Target, a PaaI family thioesterase from a Gammaproteobacteria bacterium: MRDEQRRSLDGLRARAITIPMPQADRDKWAGGFNQLAAMQHFGATLDLADDKLVRVVLPKVEDHHRGGLGTSAVNGAVIAGMFDCALGVAGVMQFPRQRTGTVELSIKLLRPVVGDTLEFYAVAIKSSKAIAFAESELFSGGRLCALATGMVAIASDRDWAAVP

Starting design, a 75-residue minibinder: GARVELSLEEDGDDEQFNVRVRRSGFDPDDEKEAIAILAAIGYIINNAQEASMNGKITPEMVKEYQEKANSLLSS

The site comprised a target strand from Gly101 to Arg111, a helix around Gly76 to Gly81, and neighboring loops. The binder's second strand paired with the target strand through backbone hydrogen bonds, while its first helix lay against the target helix and loops.

All structures and outcomes here were computed, and none came from a binding experiment. Each candidate was built on and compared with the best design so far, called the template.

The first candidate combined R22L in the pairing strand with A48Y in the first helix. Arg22 had only grazed target Val103 and Glu104, and Ala48 had scarcely reached target Leu109. The pair was predicted to boost binding and was carried forward. Leu22 rested on target Glu104, while Tyr48 lay against target Leu109 and Arg111 and hydrogen-bonded to the latter's backbone. Tyrosine probably filled space that alanine left empty, although its effect was not separated from the leucine's.

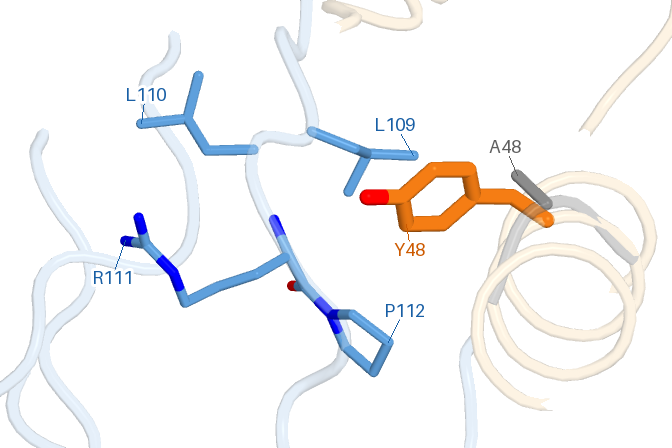
A48Y is shown with the old side chain in gray, the new one in orange, and target Leu109 to Pro112 in blue. Each close-up shows one of several predicted models, with close polar atoms joined by dashes; a bond that most other predictions lack is treated as absent in the text.

N18D and I45V altered a strand asparagine touching target Lys108 and a helix isoleucine touching target Gly76, Ile79 and Leu109. Predicted binding hardly moved, and the template stayed. Asp18 remained against the lysine, whereas the shorter Val45 lost target Ile79. Either both changes mattered little or their effects cancelled.

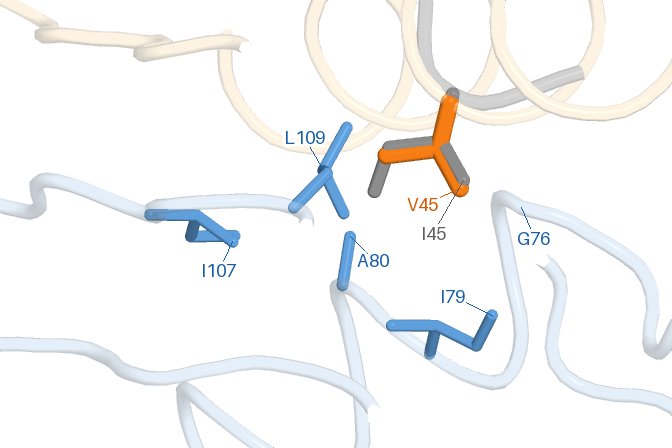
I45V is shown with target Gly76, Ile79 and Leu109.

V21L and I41L came next. Val21 had paired with the backbone of target Leu105, and Ile41, in the helix, had rested on target Ala80. This candidate was a better predicted binder and became the template. Both contacts persisted, and the Leu21 side chain also met target Leu105. Leucine may have fitted this nonpolar patch more closely at one or both positions.

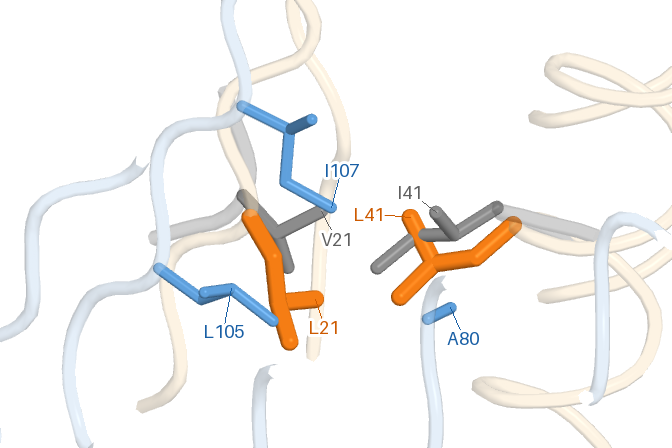
V21L and I41L are shown with target Ala80, Leu105 and Ile107.

P28L replaced a loop proline that lay at the fringe of target Arg99 and Ala155. It was about level by the score and was not kept. Leu28 made fuller contact with both and reached target Thr100, suggesting that extra packing at this edge was worth little.

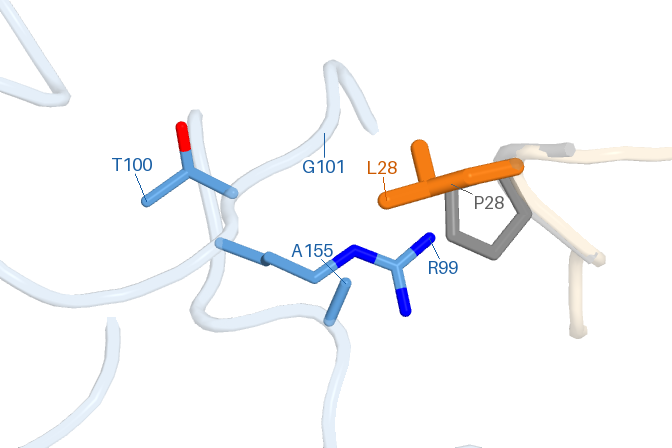
P28L is shown with target Arg99, Thr100 and Ala155.

R20K was paired with Q49Y. Arg20 had formed a salt bridge from the strand to target Glu104, and Gln49 had hydrogen-bonded from the helix to the backbone of target Val74 and Val113. The candidate was a poorer predicted binder and was set aside. Lys20 stayed against the glutamate without bridging to it. Tyr49 reached target Ile79 but lacked the glutamine's bonds, and neighboring Tyr48 lost its own. Added packing apparently could not repay these polar losses.

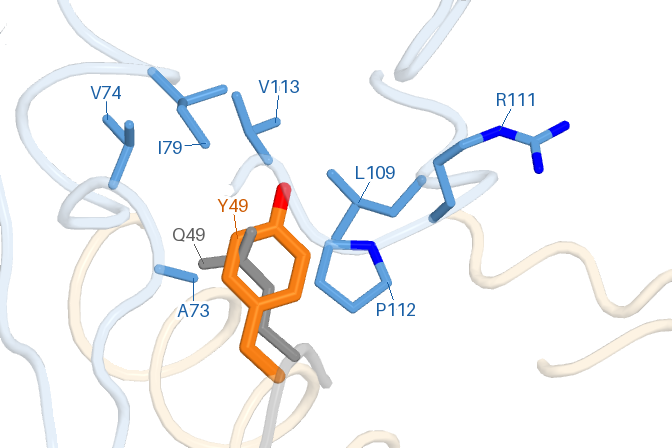
Q49Y is shown with target Val74, Ile79, Pro112 and Val113.

L21V and Y48V shortened the leucine on target Leu105 and the tyrosine bonded to the backbone of target Leu110 and Arg111. Together they were expected to reduce affinity, so the template stood. Val21 kept the leucine's contacts, but Val48 touched only target Leu109, and binder Ser52 left target Pro112. Position 48 was therefore the likelier cause.

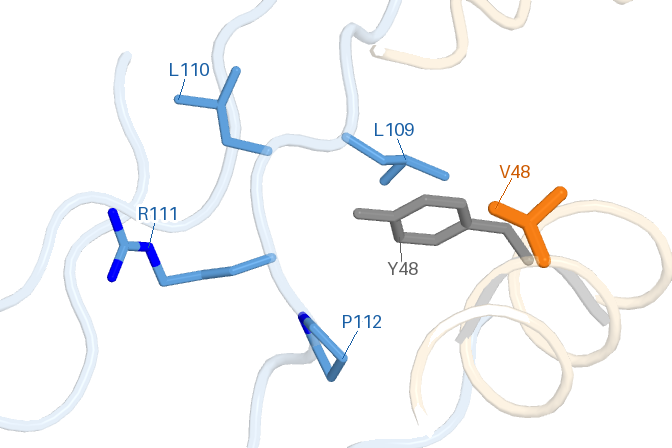
Y48V is shown with target Leu109 to Pro112.

R23F and Q49V changed the strand arginine paired with target Val103 and the glutamine bonded to target Val74 and Val113. Far inferior by the score, this candidate was dropped. It could not be placed reliably on the target, so no new contacts could be read. Valine's inability to make side-chain hydrogen bonds was one possible cause.

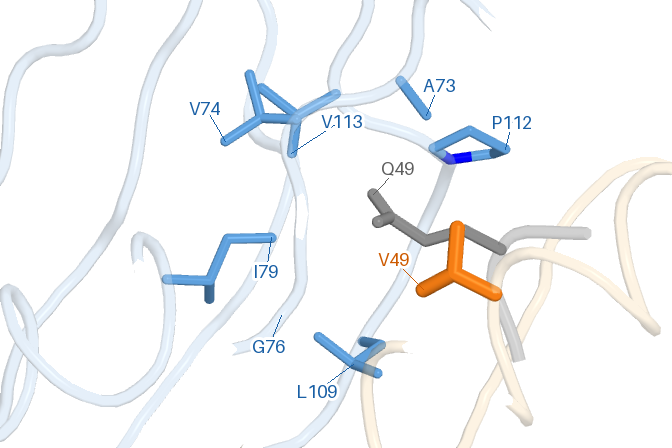
Q49V is shown with target Ala73, Val74, Pro112 and Val113.

Y48F, made alone, removed just the hydroxyl from the tyrosine that lay on target Leu109 and bonded to the backbone on either side of it. It was predicted to destabilize the complex greatly and was not kept. Phe48 still touched target Leu109 but lost the hydrogen bonds and the contact with target Arg111. The hydroxyl thus seemed to anchor the ring, which a plain aromatic side chain could not reproduce.

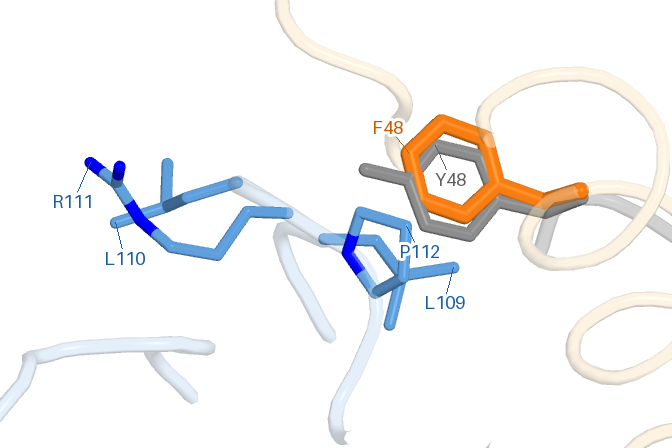
Y48F is shown with target Leu109, Leu110 and Arg111.

Q16I replaced a strand glutamine resting on target Leu110. The substitution was expected to enhance affinity and entered the template. Ile16 touched target Lys108 as well as Leu110, and that lysine gained a salt bridge from binder Glu9 and a hydrogen bond from binder Asn18. Isoleucine favors strands, and it may have both steadied the pairing and positioned the lysine.

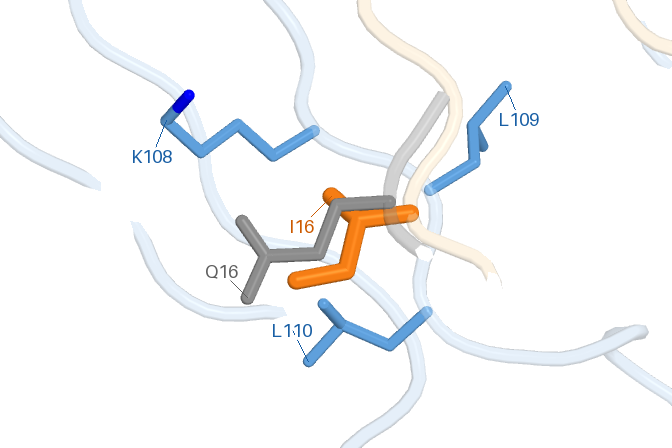
Q16I is shown with target Lys108, Leu109 and Leu110.

G42W and Y48E both fell in the first helix, where Gly42 had skimmed target Gly76 and Ala77 and Tyr48 had held target Leu109 and Arg111. The result was a much poorer predicted binder, and the template remained. Trp42 met target Asn75 and Ala77, while Glu48 retained only target Leu109. Losing the tyrosine could have sufficed, leaving the tryptophan's effect unknown.

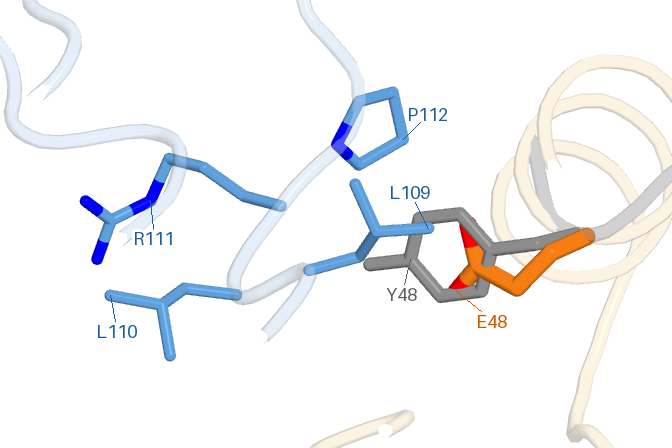
Y48E is shown with target Leu109 to Pro112.

L21I and Y48F revisited the leucine against target Leu105 and the tyrosine bonded to target Arg111. They were predicted to diminish binding sharply and were discarded. Ile21 kept its backbone pairing without the side-chain contact, and Phe48 again touched only target Leu109. Since Y48F alone had also caused a large drop, little could be concluded about isoleucine.

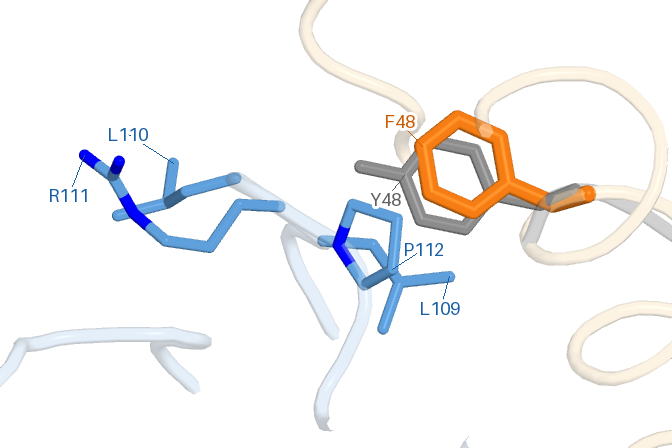
Y48F is shown beside target Leu109 to Pro112.

F26Y and I45M changed a loop phenylalanine on target Val103 and the helix isoleucine over target Gly76, Ile79 and Leu109. By the score this candidate was far inferior, and it went no further. Tyr26 added target Gly101, and Met45 added target Ala80 and Ile107. However, binder Tyr48 lost its hold on target Arg111, and binder Ser52 left target Pro112. The longer methionine may have shifted the helix, though it was not tested alone.

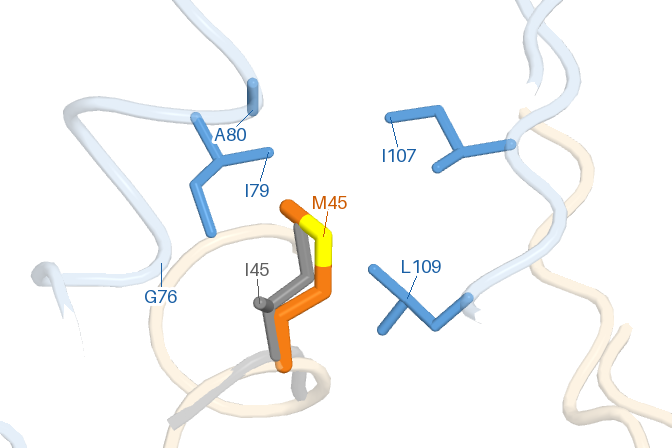
I45M is shown with target Gly76, Ile79, Ala80, Ile107 and Leu109.

E31P and S71A lay in the binder's first and second helices, where neither original residue had lasting contact with the target. Expected affinity was essentially unchanged, as was the template. The new residues also stayed clear of the interface, which probably explained the indifference.

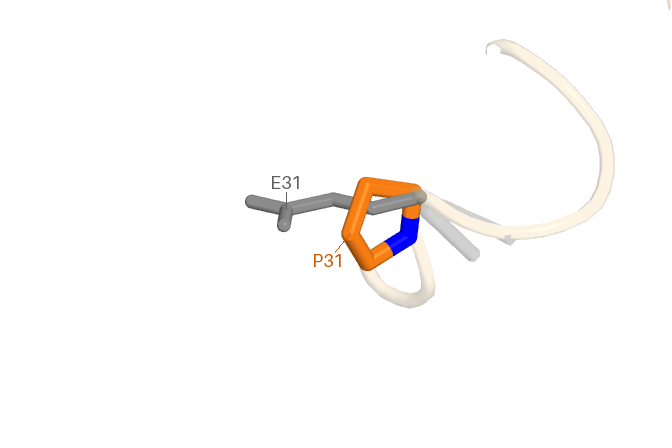
E31P is shown with no target residue near enough to draw.

I16W and N46H replaced the isoleucine on target Lys108 and Leu110 and a helix asparagine bonded to the backbone of target Gly76. The pair was expected to reduce affinity greatly and was left behind. Trp16 touched the same residues, but the lysine lost its links to binder Glu9 and Asn18, perhaps through crowding. His46 lacked the asparagine's bond. A new hydrogen bond from binder Glu50 to target Thr71 evidently did not compensate.

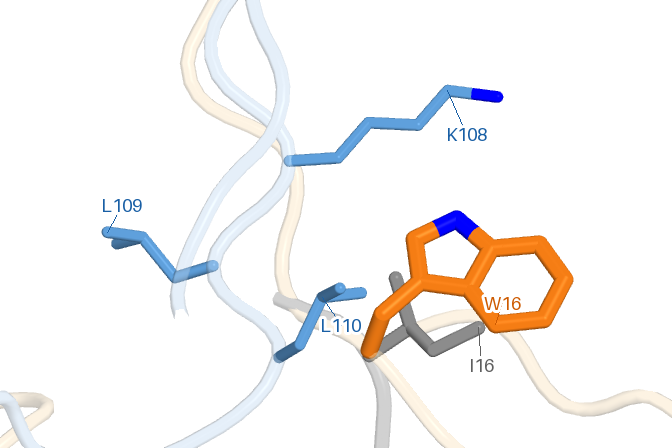
I16W is shown with target Lys108, Leu109 and Leu110.

P28I and Q49I altered the proline on target Arg99 and the glutamine that linked target Val74 and Val113. This candidate was a far poorer predicted binder and was not adopted. Ile28 added target Thr100 and Ala155, but Ile49 kept only target Ala73, and binder Tyr48 came away from target Arg111. Because leucine had been tolerated at position 28, suspicion fell on the loss of Gln49.

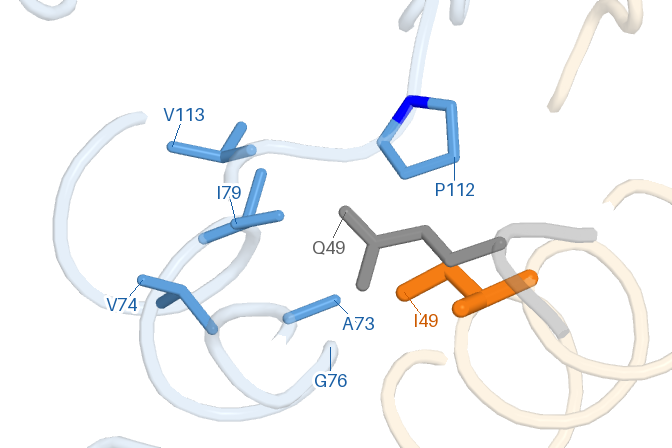
Q49I is shown with target Ala73, Val74, Pro112 and Val113.

F26L and N47S changed the loop phenylalanine on target Val103 and a helix asparagine with no persistent target contact. They were predicted to stabilize the complex, and both joined the template. Leu26 traded the valine for target Gly101 and Trp160, while Ser47 remained off the interface. A better fit against the tryptophan was plausible, but an indirect contribution from serine could not be excluded.

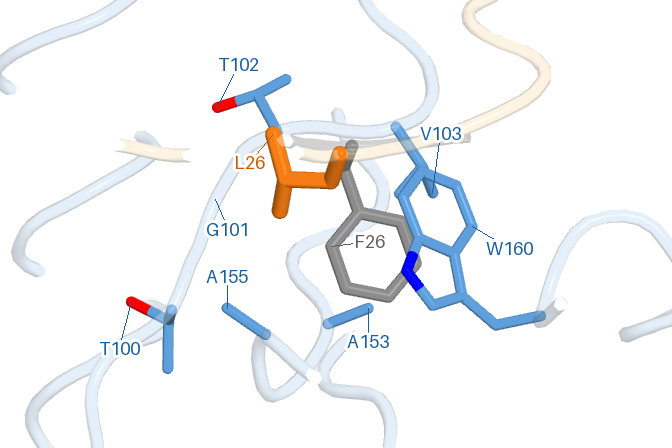
F26L is shown with target Gly101, Val103 and Trp160.

F17Y and R20E both lay in the pairing strand, where Phe17 had met target Leu109 and Arg20 had bridged to target Glu104. The combination was predicted to diminish binding greatly, so the template held. Tyr17 preserved the phenylalanine's contacts, whereas Glu20 put a negative charge beside the target glutamate. Exchanging attraction for repulsion was the likeliest explanation.

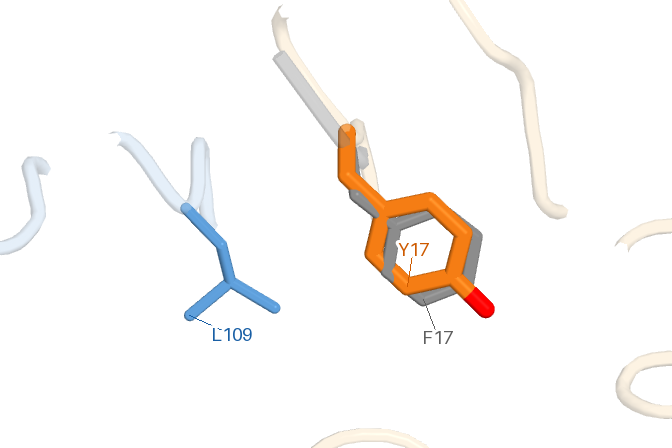
F17Y is shown with target Leu109.

L22I and N46D replaced the leucine on target Glu104 and the asparagine bonded to target Gly76. Predicted binding stayed about the same, and neither was retained. Ile22 only brushed the target, while Asp46 kept the hydrogen bond and added contact with target Gly68 and Leu69. A small loss and a small gain may have balanced.

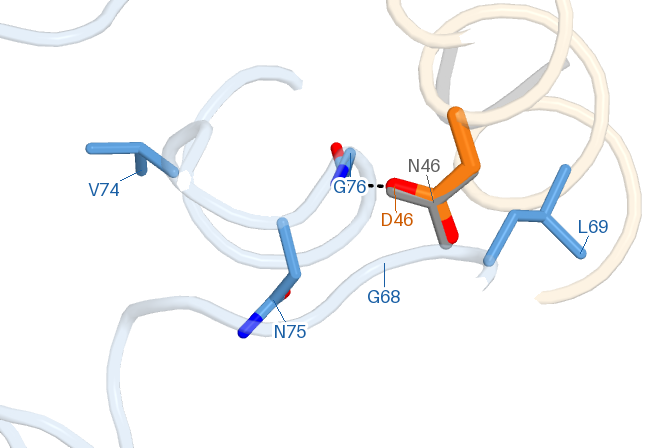
N46D is shown with target Gly68, Leu69 and Gly76.

The best design overall carried Q16I, V21L, R22L, F26L, I41L, N47S and A48Y. It was a far better predicted binder than the start, and its interface was modelled with confidence.

Its sequence was: GARVELSLEEDGDDEIFNVRLLRSGLDPDDEKEAIAILAALGYIINSYQEASMNGKITPEMVKEYQEKANSLLSS

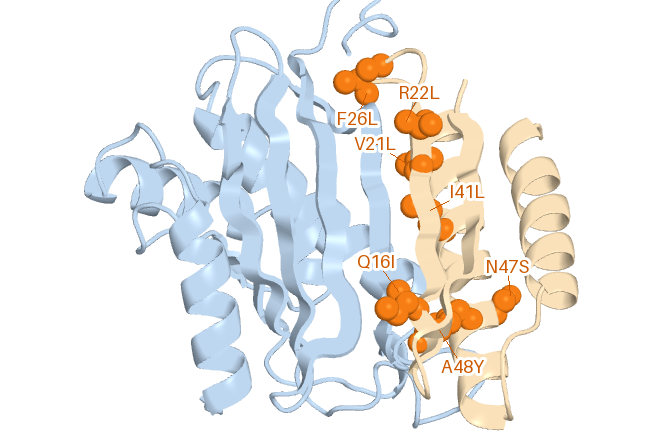
The whole final complex is shown with the target in pale blue, the binder in pale orange, and side chains that differ from the start as orange spheres.

The predictions favored a binder whose strand paired with target Val103 to Leu109 and whose helix hydrogen-bonded to the adjacent target backbone. The clearest requirement was tyrosine at binder position 48, with its hydroxyl directed toward target Leu110 and Arg111. Gln49 and Arg20 also appeared important, the first for bonding to target Val74 and Val113 and the second for countering the charge of target Glu104, although neither was varied alone. Around them, medium-sized nonpolar side chains were preferred: isoleucine at binder position 16 and, on evidence from paired substitutions, leucine at 21, 22, 26 and 41 and isoleucine or valine at 45. Asparagine or aspartate at 46 preserved the bond to target Gly76. The predictions disfavored removing the Tyr48 hydroxyl, as well as candidates with a hydrophobic residue at 49, an acid at 20, or added bulk at 16 or 45 that came with the loss of neighboring polar contacts.